# Shaping a minibinder against a YbaB/EbfC family protein

The target, a YbaB/EbfC DNA-binding family protein from Actinomycetes: MSSAMDELEARARAQLDGLREVNEKLAAISVRETSPDDRVTAEVDGVGALTGLWFSPTAHAIGATELGDLVVATASTAAAHAFARRAAVLEDFNESFTELVASRPGGERPRSPIGTTPYSSAS

The starting design, a 94-residue minibinder: MSLKFKLGKIPVEIIPHPEEGYIEIRFELPADAPPSLIEAVLRIIAEIALELLEYGGGGYAKIKQEIEDGKKVIRVHIYPVESEEEAEELKALL

Modelled complex:
Amino acid sequence: MSSAMDELEARARAQLDGLREVNEKLAAISVRETSPDDRVTAEVDGVGALTGLWFSPTAHAIGATELGDLVVATASTAAAHAFARRAAVLEDFNESFTELVASRPGGERPRSPIGTTPYSSAS
Amino acid sequence: MSLKFKLGKIPVEIIPHPEEGYIEIRFELPADAPPSLIEAVLRIIAEIALELLEYGGGGYAKIKQEIEDGKKVIRVHIYPVESEEEAEELKALL
């Protein structure tokens, strides 16, 4: 058995799986924010790009300038929340990645039980 | 029939889709468009939406941003709705 090569391949595969998982989590980020008067709801993705807008039946009553202000403010708030969610996903990945690297053959160490990688932390 | 014009330096095209029940708005921006230009686009979307919504009960828009030929294209599909109940149902789908 080529155990050194098998171990290298296993670590590389685990790293690729971890990167794939974080990309899926980032791609799944969707933040919806509703204005205080409930006239506008904005939806953004994980980079803060606007993907949706909803206008209530009363939205026309405030006029073009106020509606524009409301859309911009609501979208900006949604983007701020999306950036925070993105940061949280990346922080979780960094903790998992550090644990994965530290679990090399002969170098095992325990990790937090919440959000940990699937490998054993007890060895 | 589409309507093409420019707001400042932003090419805009408005394309009605009466069989599908929505209005398409297409904006062409530089790939590195600054936040102030994106804000201007949002205000244009609100202004067009207001005009469309004055006769209905609300609406929603789906928005997609793509890079086409080195430019950022923002494509908006605006769907007017007839009642508050329909608007709330579409909000849930957004």

The site has two main parts. A binder strand pairs with the target's backbone at T51, L53 and F55, placing binder Y60 against target W54. Alongside it, the binder's first helix covers target F55 and a helical surface from H60 to V72. The binder's second helix adds contacts around target W54 and R32.

All structures and binding outcomes here are computed; none comes from a measurement.

## 1. Position 49

What happens with A to I at binder position 49? The modelled interaction gets weaker. Both side chains touch target F55, so the extra bulk finds no new partner and may fit less comfortably.

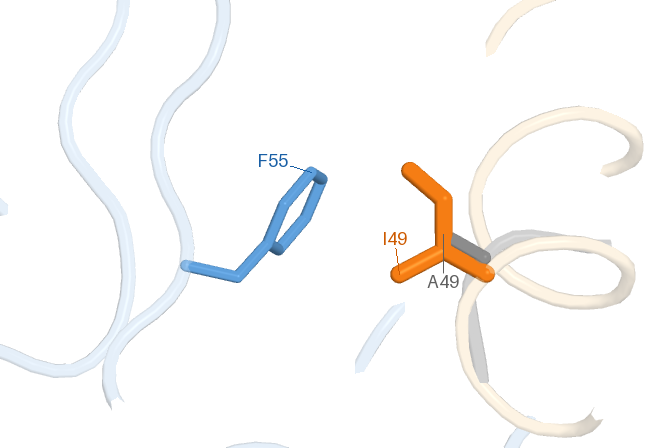
A to I at position 49 beside target F55, with the old side chain gray, the new one orange and the target blue. These views use one predicted model apiece and draw its polar contacts as dashes; a bond that most other predictions lack is treated as absent in the text.

## 2. Positions 42 and 53

How about L to K at position 42 with L to Q at position 53? The pair comes out far behind in the prediction. These first-helix leucines rest against target V72 and F55, respectively, and their replacements cannot be placed reliably. Polar groups probably suit these greasy surfaces poorly, though neither change is tested alone.

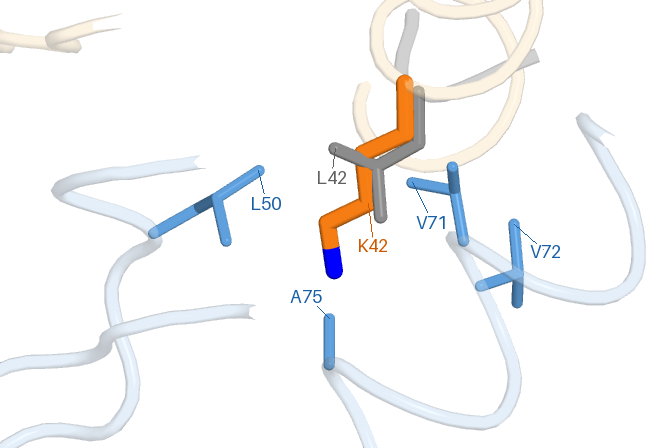
L to K at position 42, with target L50, V71, V72 and A75.

## 3. Position 63

Does I to L at position 63 matter? The prediction hardly moves, and isoleucine stays. Leucine keeps the strand's backbone hydrogen bond to target T51 and its contacts with target L50, T51 and L53, adding G52. Either hydrophobic shape seems acceptable.

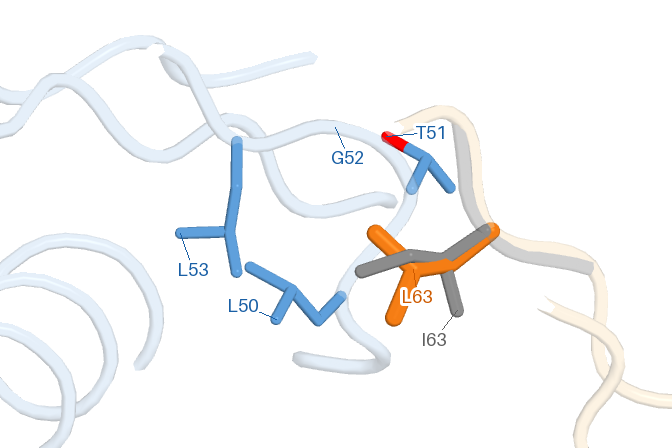
I to L at position 63, with target L50 through L53.

## 4. Position 83

What does S to M at position 83 do? It comes out level in the calculation and is not kept. Neither side chain at this loop position makes lasting contact with the target.

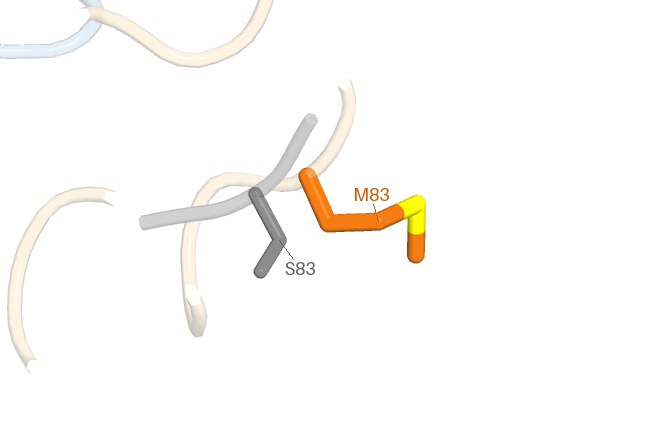
S to M at position 83, with no target residue near enough to draw.

## 5. Position 46

And A to D at position 46? It is strongly disfavored by the calculation. The alanine, on the first helix, lies against target L67; with aspartate, no dependable arrangement emerges. Burying a charge against leucine is the likely cost.

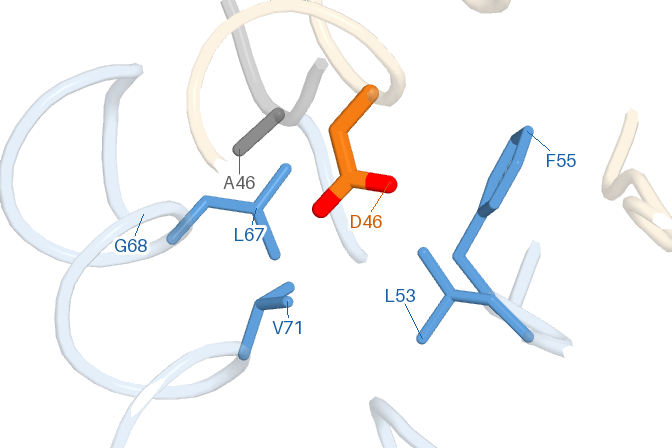
A to D at position 46, with target F55, L67 and V71.

## 6. Position 39

Where does E to N at position 39 lead? The modelled interaction gets stronger, and this becomes the running best. Both side chains meet target V72 from the first helix. Elsewhere, binder E84 and L94 lose contacts and binder K91 nears the similarly charged target R32, so the contacts do not explain the gain. Removing a negative charge near target D69 might help.

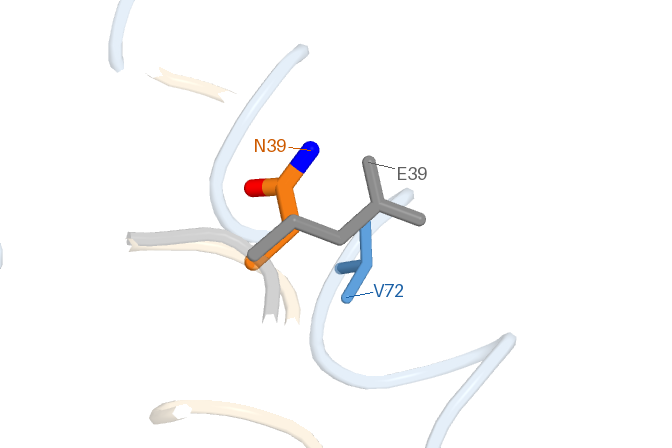
E to N at position 39, beside target V72.

## 7. Position 58

What follows from G to I at position 58? The design falls far behind the running best in the prediction. The strand's glycine only grazes target F55, S56 and P57, whereas isoleucine presses against P57. Added contact can carry a price: this spot may need glycine's small size or backbone freedom.

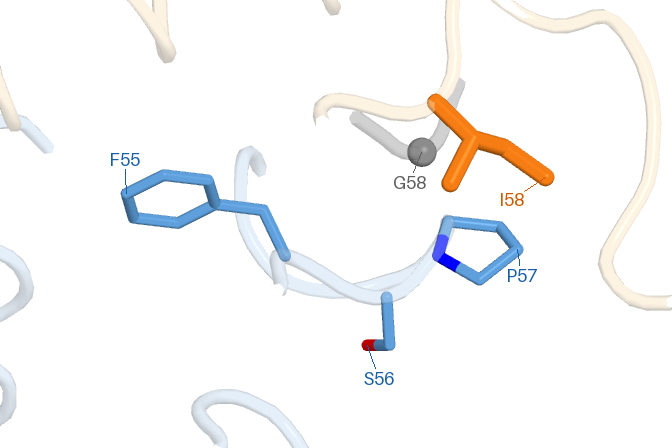
G to I at position 58, with target F55, S56 and P57.

## 8. Positions 46 and 50

How does A to V at position 46 fare with L to S at position 50? The modelled interaction gets much weaker. Valine reaches target G68 and V71 as well as L67, but serine scarcely reaches the patch that leucine covers: target H60, G63, A64 and L67. Binder L42 and R43 also lose contacts. Lost hydrophobic cover, a helix nudged by valine, or both could be responsible.

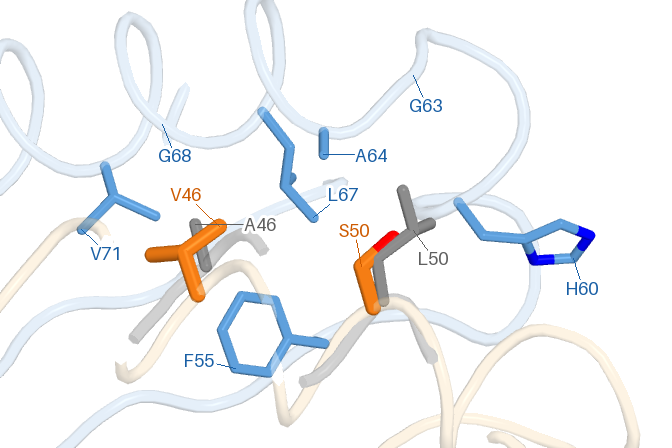
A to V at position 46 and L to S at position 50, with target H60, A64, L67 and V71.

## 9. Positions 60 and 82

What of Y to I at position 60 with E to Y at position 82? The calculation heavily disfavors them. Isoleucine still touches target W54 but gives up tyrosine's contact with target L53, while loop position 82 loses its faint touch on target P57. A new salt bridge from binder K62 to target E43 does not compensate. The missing ring at 60 is a plausible cause, though not isolated here.

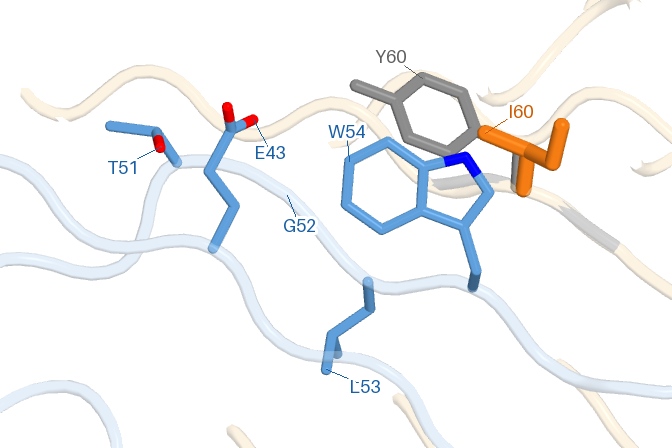
Y to I at position 60, with target E43, L53 and W54.

## 10. Position 87

Which way does A to K at position 87 go? It lands far behind in the prediction. Alanine on the second helix nestles against target W54, while lysine holds no stable contact. A long, charged side chain probably cannot fit so close to the ring.

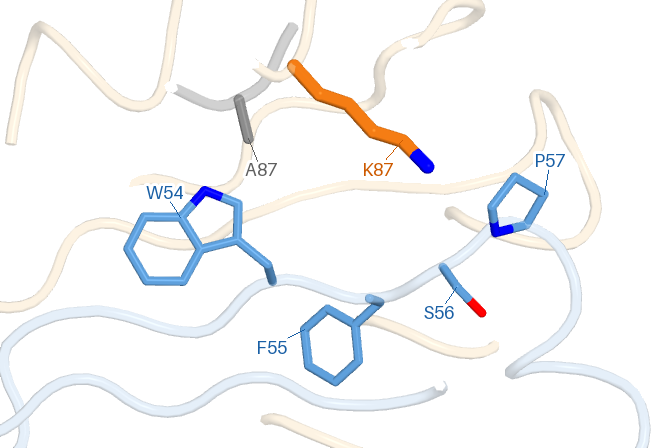
A to K at position 87, with target W54 through P57.

## 11. Positions 60 and 88

What if Y to Q at position 60 accompanies E to D at position 88? The modelled interaction weakens sharply. Glutamine keeps contact with target W54 but not L53, and the second helix loses its salt bridge from position 88 to target R32, perhaps because aspartate is shorter. Either loss could matter.

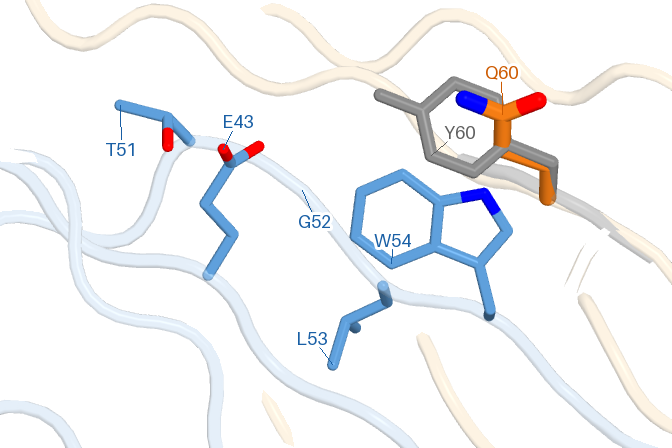
Y to Q at position 60, with target L53 and W54.

## 12. Position 60

How does Y to E at position 60 turn out? It is strongly disfavored by the calculation. Glutamate touches target W54 and hydrogen-bonds to it, yet loses target L53. This lone change shows that tyrosine matters to the prediction, probably because its broad ring spans both residues.

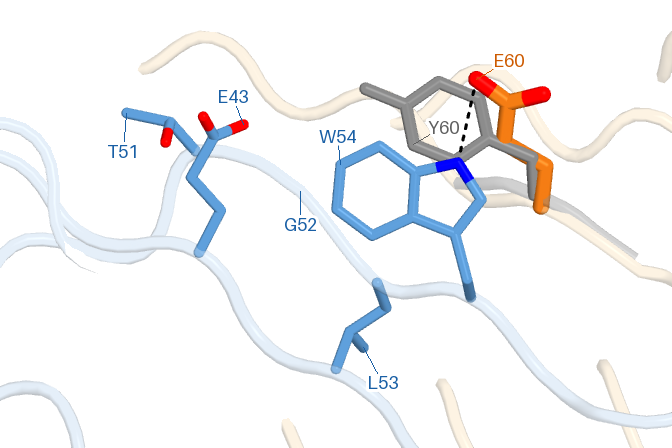
Y to E at position 60, with target E43, L53 and W54.

## 13. Positions 12 and 59

What comes of V to I at position 12 with G to A at position 59? The pair comes out ahead in the prediction, and both join N39 in the running best. Alanine preserves the strand's backbone hydrogen bond with target F55 and adds a methyl group against that residue. Binder L53 gains contact with target A59 and H60, and binder I63 with target G52. Position 12, on another strand, has no lasting target contact, so alanine is the likelier contributor, though untested alone.

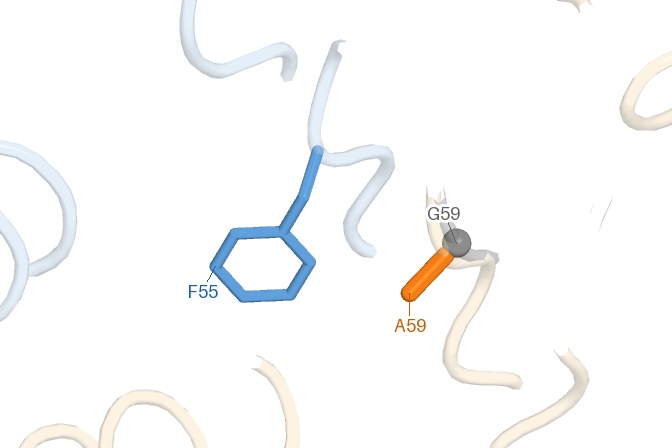
G to A at position 59, beside target F55.

## 14. Position 60

And Y to S at position 60? The modelled interaction is weaker than in the running best. Little serine only brushes target L53 and W54, again suggesting that the ring's coverage counts. The second helix's contacts shift too: binder K91 gains some, but salt bridges to target R32 and E43 disappear.

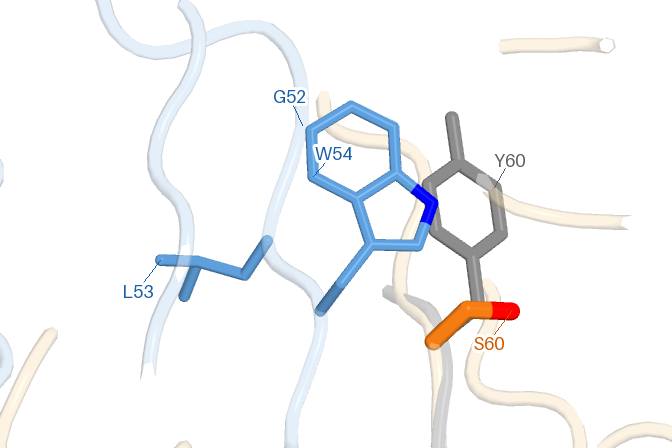
Y to S at position 60, with target G52, L53 and W54.

## 15. Positions 49 and 50

What about A to V at position 49 with L to F at position 50? The calculation finds little difference, and neither is carried forward. Valine still meets target F55, and phenylalanine covers the same patch as leucine. Together, these larger hydrophobic residues seem tolerated.

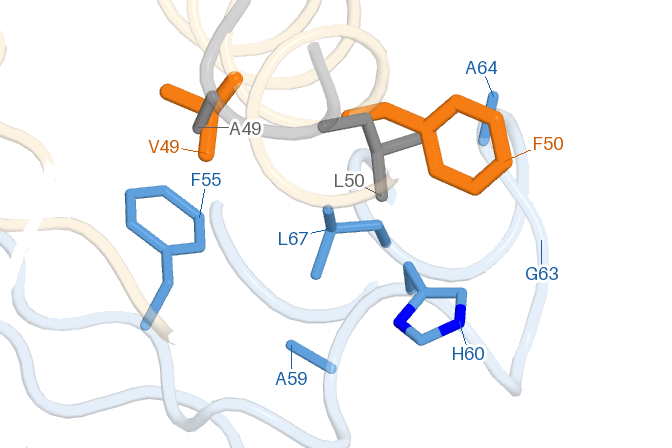
A to V at position 49 and L to F at position 50, with target F55, H60, A64 and L67.

## 16. Positions 39 and 53

How do N to Q at position 39 and L to R at position 53 compare with the running best? They come out behind in the prediction. Glutamine stays against target V72, but arginine retains only target H60, losing F55 and A59. Although binder I45 and A46 now reach target F55, leucine's hydrophobic fit may be missed; the two changes are not separated.

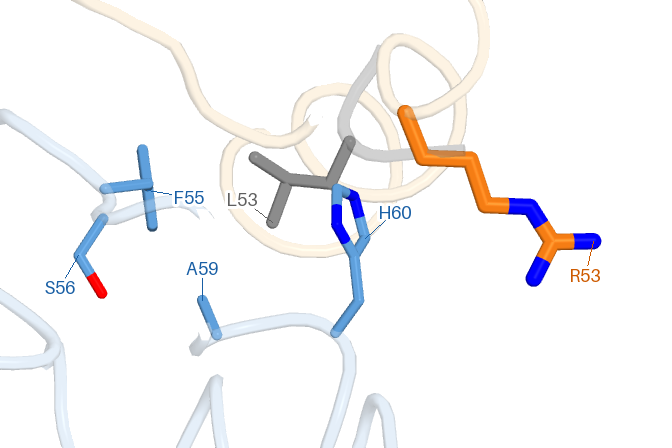
L to R at position 53, with target F55, S56, A59 and H60.

## The resulting design and what the target favors

The overall best comes out far ahead of the start in the prediction. It carries V to I at position 12, E to N at position 39 and G to A at position 59.

Its sequence: MSLKFKLGKIPIEIIPHPEEGYIEIRFELPADAPPSLINAVLRIIAEIALELLEYGGGAYAKIKQEIEDGKKVIRVHIYPVESEEEAEELKALL

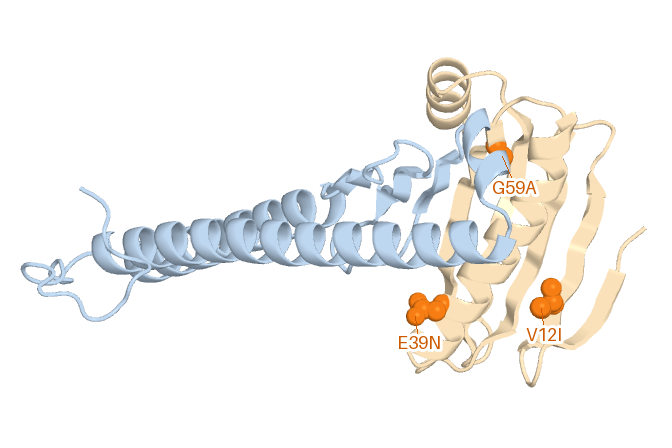
The whole final complex, target pale blue and binder pale orange, with side chains that differ from the start as orange spheres.

The predictions favor a binder strand whose positions 59, 61 and 63 pair with the target's backbone. Along it, they favor glycine at 58, probably alanine at 59, tyrosine at 60 across target L53 and W54, and isoleucine or leucine at 63.

On the binder's first helix, they favor a hydrophobic face: leucines at 42 and 53, a large nonpolar residue at 50, and small ones at 46 and 49. Asparagine is preferred to glutamate at 39, and alanine to lysine at 87 on the second helix. The best design also has salt bridges from binder R43 to target D69, E88 to R32 and K91 to E43, though none is tested alone.

The calculations argue against charged or polar residues on the hydrophobic face, bulk at 58, and trading the ring at 60 for a smaller side chain, even one that adds a hydrogen bond.